Researcher: What surface does this antibody Fv cover on its target, a DUF302 domain-containing protein from Sulfolobaceae?

Target sequence: MKEIVIKTELPYNYKKLKGFFISPGVLRLFYDAKSIEVAGNLSYIINNKYNAIVYFSMSDIVWEIYSKNNKLKNKISIWLYPIINDNTGLHLKFETSRILPLKRTLESEVKAEVELLKSLLDALRRF

Starting design: VH: EVHLVESGGGLVQPGRSLRLSCAASGFTLEFSAMHWVRQAPGKGLEWVSDINIFGDNTGYADSVKGRFTVSRDNAKNSLYLQMNSLRGEDTAIYYCAKLEFFLRGGVYFYMDVWGQGTTVTVSS VL: DIQMTQSPILLSASVGDRVTITCRASQSIGFNLNWYQQRTNGSPRLLIYAADNLQSGVPSRFSGSGSGTDFTLTINSLQPDDEADYYCQQFNYSGPATFGAGTRLEIK

Computed backbone of the complex, before any changes:
């Protein structure tokens, strides 16, 4: 599987962010999710098509997205850790089984999604 | 499965206080932005107050600022509106609503789940 | 503040008709416009978000269009259950949400 690793800092407290990253709101960031249905505890159906599950692995929050053929499409590993000034370090590992796009293009897309994440958190802070 | 249920409405005299509650089920209030919207008899919808996903930023309409306070209790999964110094113009059905978002080149917000409402009547 | 002007205030139509309700913002709001339905003695219900996205569970006879300042809600093949008040709402996150005054749709 292709792998992209992003390391960045978020100007938010670690405890406040943890709940967001285990919530299905994260799926809207990685997919153009028009529908998210609860399929079970920490289990979801996206757009009547993909199955997503979330779990903890050591300190990581892990999302796995499966095709309707039960094949792993994406795996997103999220490690949050406290840093100075009550901020949070983010280590995000994005894995995909997709052959395309090329790794450089995929890396640019994931970086853009992380910047959109920062904008989303800033907007959600105000409301 | 996602539900909001308001309570605490009633008939009160002007100048008195009332506390509204909004109980949430099917989702966690702690990481949700929540809004209070009211509707006076025969009138349209008016935004009243909000609390952000972190619970550290609140907003109020000018007509209620200084008199109303929004809060939440994460342990009870409940949202509150404390209404002090009530006036006749505060007479309305009060709804709580859950904020949701949509991402496509930007962030778009909407109120996807509403409670049934609770009626507040301020009259002598 | 962004003012939302909704028209018509009252609309009377028959089952099967195609009806339109318009909403105008006092300044450009991009696609930051939502539509809600409220039946008699009911709570508001989301129909359309971000101008033209149909909420899950809303019948496909409802549609939204527009951007900037001019927006339209369309109901194709009007049904008896569509008798309600309809509200537009701007919700850009730079200020408080603002609702239109509403349109009452009566079925005759």
């Amino acid at each position: 599987m292709k792998e992209i690793v992003i390391k960045t800092e978020l100007p938010y407290n670690y405890k406040k962010l943890k709940g967001f990253f285990i919530s299905p709101g994260v799926l809207r960031l990685f997919y153009d999710a028009k529908s998210i249905e609860v399929a079970g505890n920490l289990s979801y159906i996206i757009n009547n098509k993909y199955n997503a599950i979330v779990y903890f692995s050591m300190s990581d929050i892990v999302w796995e997205i499966y095709s309707k053929n039960n094949k792993l499409k994406n795996k997103i590993s999220i490690w949050l850790y406290p840093i100075i000034n009550d901020n949070t370090g983010l280590h995000l590992k994005f894995e995909t089984s997709r052959i395309l796009p090329l790794k450089r293009t995929l890396e640019s897309e994931v970086k853009a999604e992380v910047e959109l994440l920062k904008s989303l958190l800033d907007a959600l802070r105000r409301f | 499965e996602v539900h909001l249920v308001e309570s605490g409405g009633g008939l009160v005299q002007p100048g008195r206080s009332l506390r509204l509650s909004c109980a949430a089920s099917g989702f966690t209030l702690e990481f949700s932005a929540m809004h209070w919207v009211r509707q006076a008899p025969g009138k349209g919808l008016e935004w009243v107050s909000d609390i952000n996903i972190f619970g550290d930023n609140t907003g109020y309409a000018d007509s209620v600022k200084g008199r109303f306070t929004v809060s939440r209790d994460n342990a009870k999964n409940s949202l509150y509106l404390q209404m002090n110094s009530l006036r006749g113009e505060d007479t309305a059905i009060y709804y709580c609503a859950k904020l949701e978002f949509f991402l496509r080149g930007g962030v778009y917000f909407y109120m996807d789940v509403w409670g049934q409402g609770t009626t507040v009547t301020v009259s002598s | 503040d962004i003012q939302m002007t909704q028209s018509p205030i009252l609309l009377s139509a028959s089952v099967g008709d195609r009806v339109t309700i318009t909403c105008r913002a006092s300044q450009s709001i991009g696609f930051n416009l939502n539509w809600y339905q409220q039946r008699t003695n009911g709570s508001p219900r989301l129909l359309i978000y971000a101008a033209d996205n149909l909420q899950s569970g809303v019948p496909s006879r409802f549609s939204g269009s527009g951007s900037g300042t001019d927006f339209t809600l369309t109901i194709n093949s009007l049904q008896p259950d569509d008798e309600a008040d309809y509200y537009c709402q701007q919700f850009n996150y730079s200020g408080p949400a603002t609702f239109g005054a509403g349109t009452r749709l009566e079925i005759k």

Modeller: It covers a mostly helical patch, where a stretch near the beginning of the target sequence meets its C-terminal end. Leucines and a terminal phenylalanine lie there among lysine and arginine side chains. All structures and binding outcomes here are computed, with no experimental measurement behind them. Numbering runs sequentially along each chain, and binder residues are marked heavy or light.

Researcher: With the starting design as the template, how does heavy V107F alter the interaction?

Modeller: The predicted interaction is diminished, so the template stays. Heavy Val107, in CDR-H3, rests against target Leu120, whereas the phenylalanine variant cannot be placed reliably. The space may suit a small hydrophobic group better than a ring.

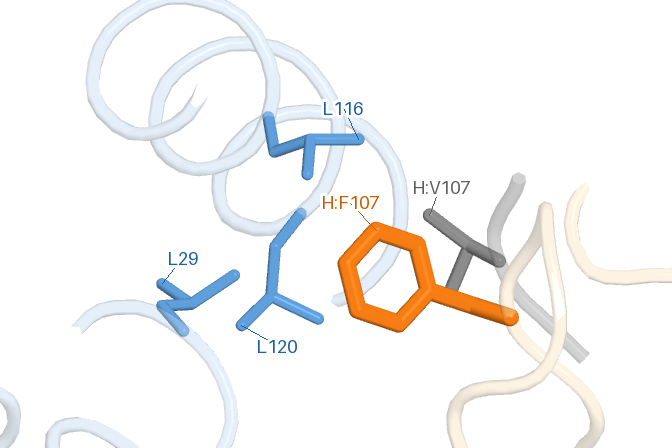
Heavy V107F is shown with the old side chain in gray, the new one in orange, and target Leu29, Leu116 and Leu120 in blue. Only one of the repeated predictions is pictured each time, with dashes for its possible hydrogen bonds; the text goes by what most predictions agree on, which may be fewer bonds.

Researcher: Is it true that heavy F31W would impair recognition?

Modeller: Not true; predicted recognition stays about steady. In CDR-H1, heavy Phe31 lies against target Lys16 and Gly19. Tryptophan keeps the Gly19 contact and hydrogen-bonds to its backbone, but gives up Lys16. The gain and loss may cancel, and the change is not kept.

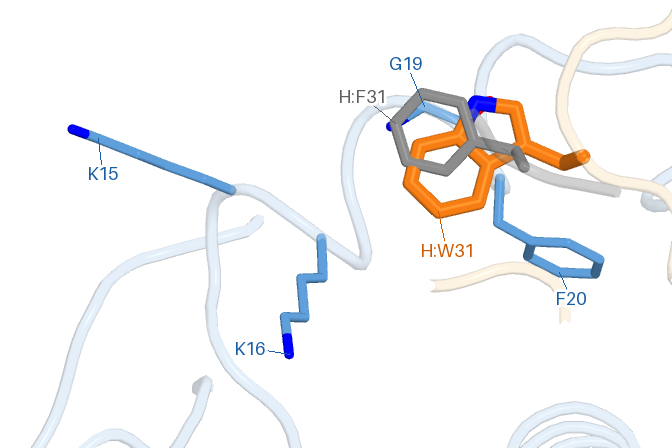
Heavy F31W is shown beside target Lys15, Lys16, Gly19 and Phe20.

Researcher: Would heavy N52D with heavy R104K be a step backward?

Modeller: Yes, predicted binding worsens sharply, and both are dropped. Heavy Asn52, in CDR-H2, contacts target Arg125 and Phe127 and hydrogen-bonds to their backbone. Heavy Arg104, in CDR-H3, has no consistent partner. The variant has no dependable pose. Aspartate lacks asparagine's side-chain hydrogen-bond donor, a plausible cause, although this step cannot separate the changes.

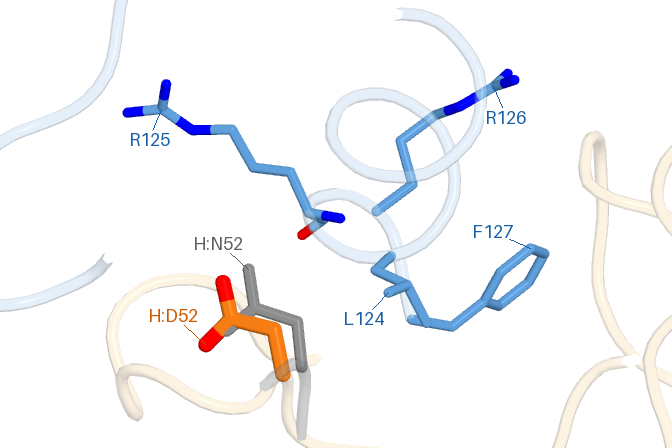
Heavy N52D is overlaid on the earlier design's pose, near target Leu124, Arg125, Arg126 and Phe127.

Researcher: For heavy N52F, which way does binding move, if at all?

Modeller: Downward: predicted binding deteriorates, so asparagine stays. Its contacts with target Arg125 and Phe127 give way to an uncertain arrangement. A bulky ring with no hydrogen-bonding group probably makes a poor partner for this stretch of backbone.

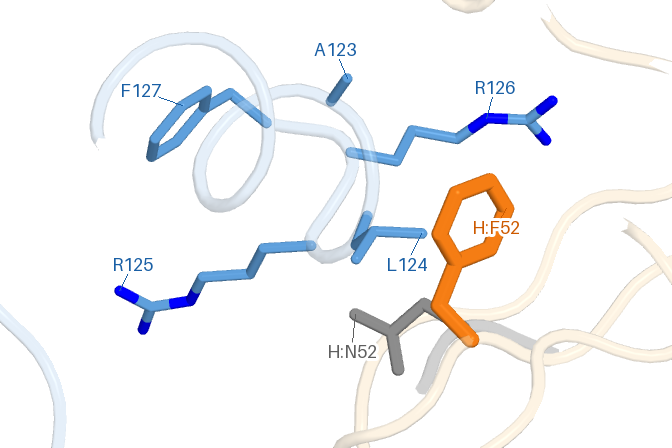
Heavy N52F is shown with target residues Ala123 through Phe127.

Researcher: What does heavy F54D do to the interaction?

Modeller: The modelled interaction is diminished, and the template stands. Heavy Phe54, in CDR-H2, nestles against target Tyr12, Lys16 and Arg125; with aspartate, no clear pose emerges. An acid might look attractive near lysine and arginine, but their long hydrocarbon stems may favor a broad ring.

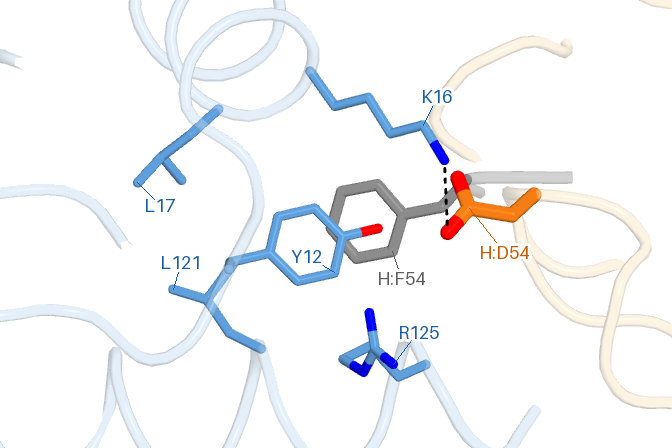
Heavy F54D is shown among target Tyr12, Lys16, Leu17, Leu121 and Arg125.

Researcher: Would heavy F109R impair recognition?

Modeller: Yes, predicted recognition is severely impaired, and the change is discarded. Heavy Phe109, in CDR-H3, covers target Ala123, Leu124 and Phe127. The arginine variant's placement is unresolved, but burying a charge against that nonpolar patch is likely to be costly.

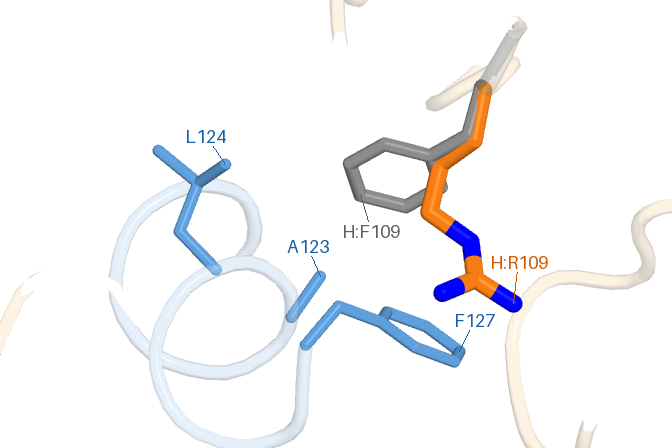
Heavy F109R is overlaid on the earlier design's pose, beside target Ala123, Leu124 and Phe127.

Researcher: Would heavy N52K with heavy L99W set the binder back?

Modeller: Yes, computed binding worsens, so neither is kept. In the template, heavy Asn52 bonds to the target's terminal backbone, and heavy Leu99 in CDR-H3 meets target Phe127. Neither replacement can be located with confidence. Both are larger and could crowd the terminus, but either could be responsible.

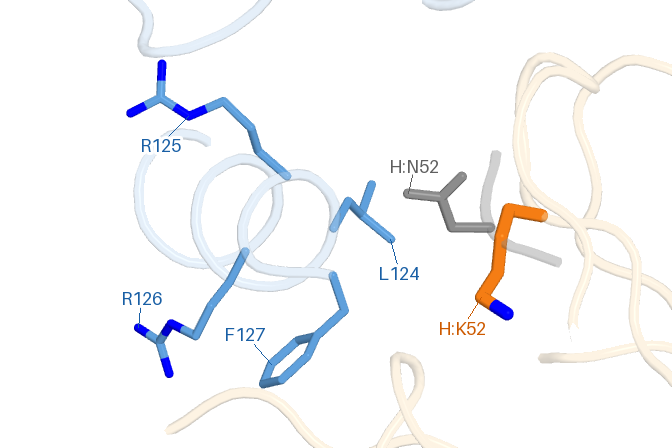
Heavy N52K is shown near target Leu124, Arg125, Arg126 and Phe127.

Researcher: In which direction, if any, does light G95D shift binding?

Modeller: No real shift is predicted, and glycine stays. Light Gly95, in CDR-L3, only grazes target Phe127, as does aspartate. Elsewhere, Phe127 loses its backbone hydrogen bond with heavy Asn52 and its contact with light Tyr93. The contacts do not explain why those losses cost so little.

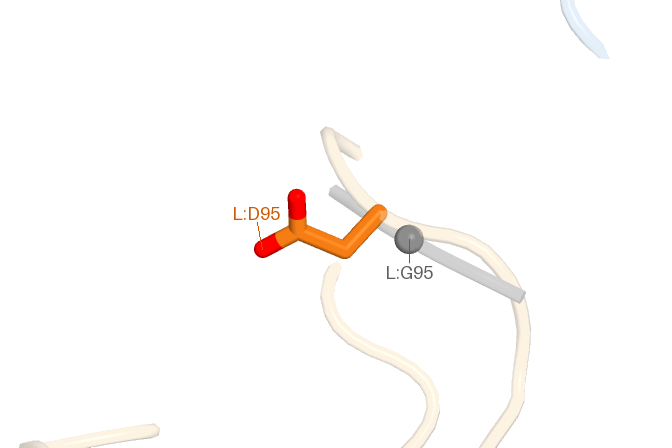
Light G95D is shown with no target residue close enough to draw.

Researcher: How does heavy F54M alter the interaction?

Modeller: The predicted interaction is diminished, leaving the template as it is. The ring's contacts with target Tyr12, Lys16 and Arg125 have no reliable counterpart in the variant. Methionine is hydrophobic but narrow and flexible, which suggests that hydrophobicity alone is insufficient here.

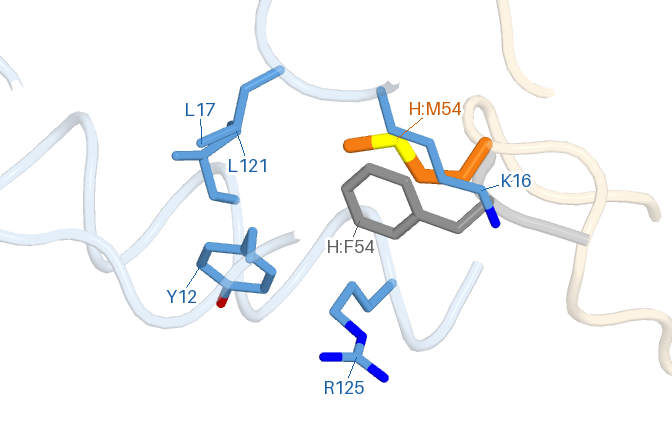
Heavy F54M is shown among target Tyr12, Lys16, Leu17, Leu121 and Arg125.

Researcher: Is it true that heavy F54W would impair recognition?

Modeller: Not true; predicted recognition improves, and this becomes the template. Tryptophan retains the contacts with target Tyr12, Lys16 and Arg125 and adds a hydrogen bond to the Lys16 backbone. Heavy Phe31 also reaches target Ser23. The indole probably helps by combining a flat aromatic face with an NH donor.

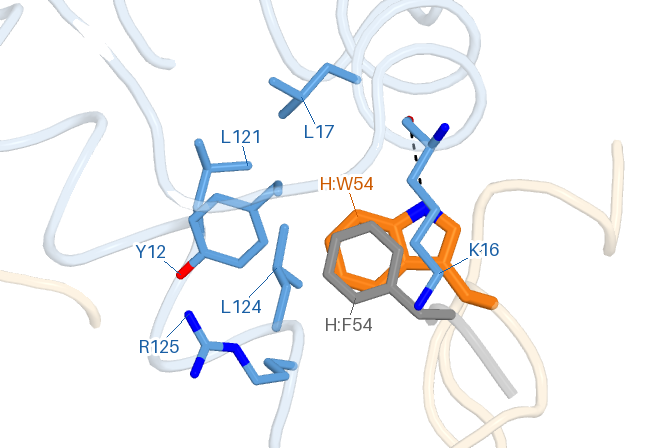
Heavy F54W is shown among target Tyr12, Lys16, Leu17, Leu121, Leu124 and Arg125.

Researcher: Would heavy F109L be a step backward?

Modeller: No, a predicted step forward, and it joins heavy Trp54 in the template. Where phenylalanine meets target Ala123, Leu124 and Phe127, leucine meets just Ala123. Heavy Phe31 also loses target Ser23, and heavy Asn52 stops leaning on target Phe127. These losses do not explain the gain, though leucine, unlike arginine, keeps the site nonpolar.

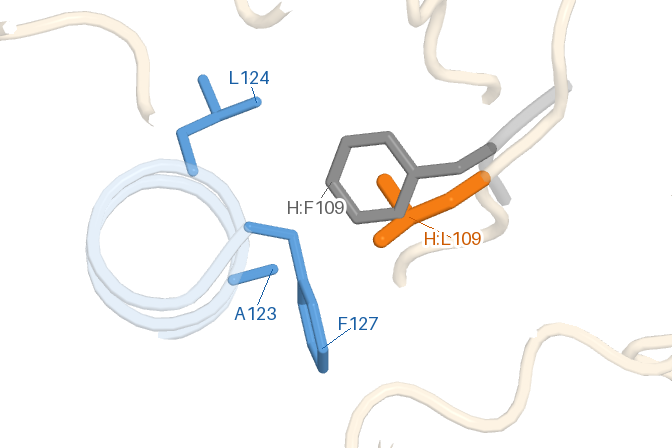
Heavy F109L is shown beside target Ala123, Leu124 and Phe127.

Researcher: For heavy S32Y with heavy I53M, which way does binding move, if at all?

Modeller: Upward: predicted binding improves greatly, and both enter the template. Heavy Ser32, in CDR-H1, has no stable contact, while tyrosine brushes target Pro24. Heavy Ile53, in CDR-H2, lies against target Leu124 and shares a backbone hydrogen bond with it; methionine only skims target Gly19, Phe20 and Leu124.

Nearby, heavy Phe31 trades target Gly19 for Ile22, Ser23 and Pro24. Heavy Trp54 loses target Tyr12, and heavy Phe101 loses target Leu124. The benefit may come from the loops settling differently, and neither change can be credited alone.

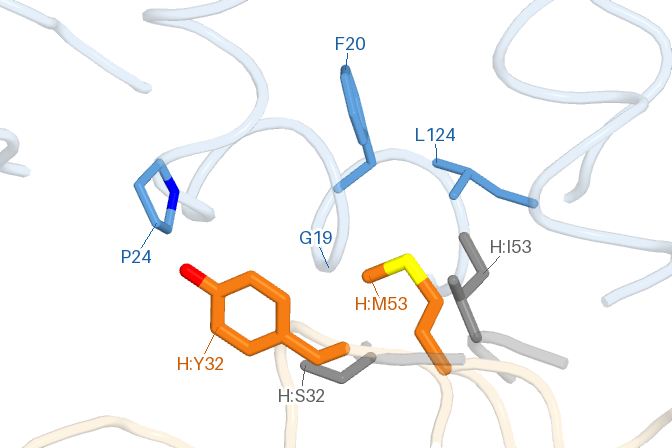
Heavy I53M and S32Y are shown with target Gly19, Phe20, Pro24 and Leu124.

Researcher: How do heavy M53I and heavy W54F together alter the interaction?

Modeller: The predicted interaction is greatly diminished, so the template holds. Heavy Met53 touches the target only lightly, while heavy Trp54 lies against target Lys16, Leu124 and Arg125 and bonds to the Lys16 backbone. Restoring the original residues leaves the pose uncertain. Losing the indole probably contributes, given the earlier F54W step, but the share due to M53I is unknown.

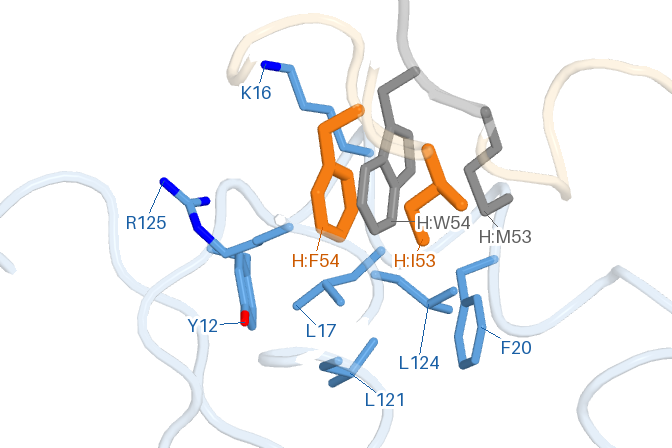
Heavy W54F and M53I are shown among target residues including Tyr12, Lys16, Phe20, Leu124 and Arg125.

Researcher: Would heavy W54M with light G95Y impair recognition?

Modeller: Yes, modelled recognition is impaired, and neither is kept. Methionine still touches target Lys16 but lacks tryptophan's hydrogen bond and its contacts with Leu124 and Arg125. Light Tyr95 finds no regular partner, where glycine grazes target Phe127. Heavy Val107 gains target Ala123, but heavy Asn52 loses both its hydrogen bond and its packing with target Arg125. This fits a preference for a ring at heavy position 54, although the light change may also matter.

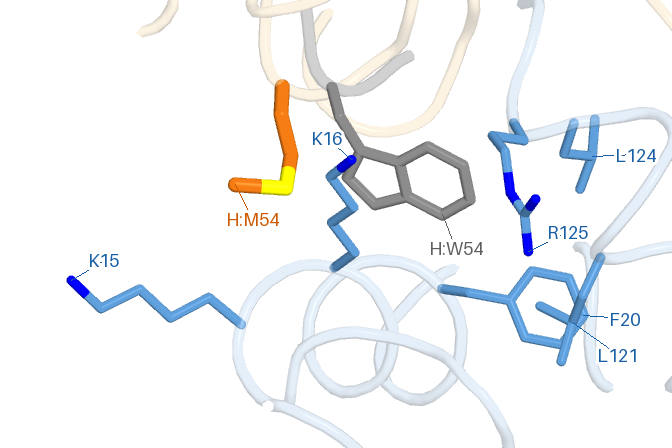
Heavy W54M is shown among target Lys15, Lys16, Phe20, Leu121, Leu124 and Arg125.

Researcher: Which design comes out best overall?

Modeller: The template carrying heavy S32Y, I53M, F54W and F109L. It is predicted to bind far better than the start, with a confidently modelled interface.

Final design: VH: EVHLVESGGGLVQPGRSLRLSCAASGFTLEFYAMHWVRQAPGKGLEWVSDINMWGDNTGYADSVKGRFTVSRDNAKNSLYLQMNSLRGEDTAIYYCAKLEFFLRGGVYLYMDVWGQGTTVTVSS VL: DIQMTQSPILLSASVGDRVTITCRASQSIGFNLNWYQQRTNGSPRLLIYAADNLQSGVPSRFSGSGSGTDFTLTINSLQPDDEADYYCQQFNYSGPATFGAGTRLEIK

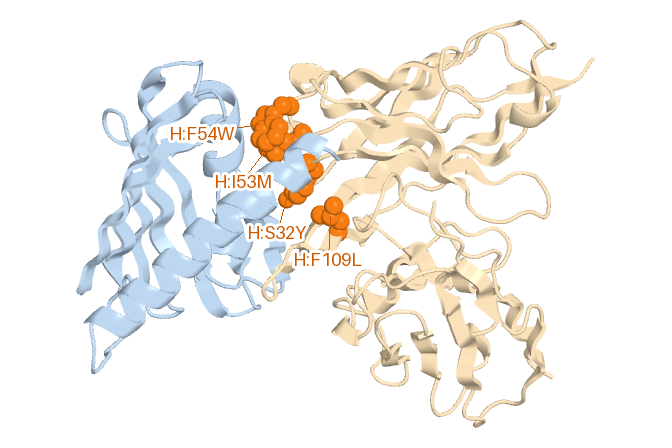
The whole final complex shows the target in pale blue, the binder in pale orange, and side chains that differ from the start as orange spheres.

Researcher: What does this target want from a binder?

Modeller: The predictions favor hydrophobic coverage supported by hydrogen bonds to the target's backbone. Heavy position 54 does best with tryptophan, bonding to target Lys16, and heavy position 52 with a compact asparagine, bonding to target Arg125, as heavy Asn57 also does. Heavy position 107 favors a small valine by target Ser119 and Leu120. Heavy position 109 favors leucine, which in the final model joins light Phe91 against target Phe127. Heavy Tyr32 and Met53 are favored as a pair, with aromatic heavy Phe31 over target Ile22 to Pro24.

Other modelled contacts go untested. Heavy Asp56 and Glu100 form salt bridges with target Lys16 and Arg28 respectively, while heavy Phe101 and Leu103 cover the patch around target Leu29, Leu116 and Leu120.

On the heavy chain, the predictions argue against aspartate or methionine at 54, a bulky ring at 52 or 107, and arginine at 109. Charged residues at heavy position 52 also fare poorly, though they appear only alongside other changes.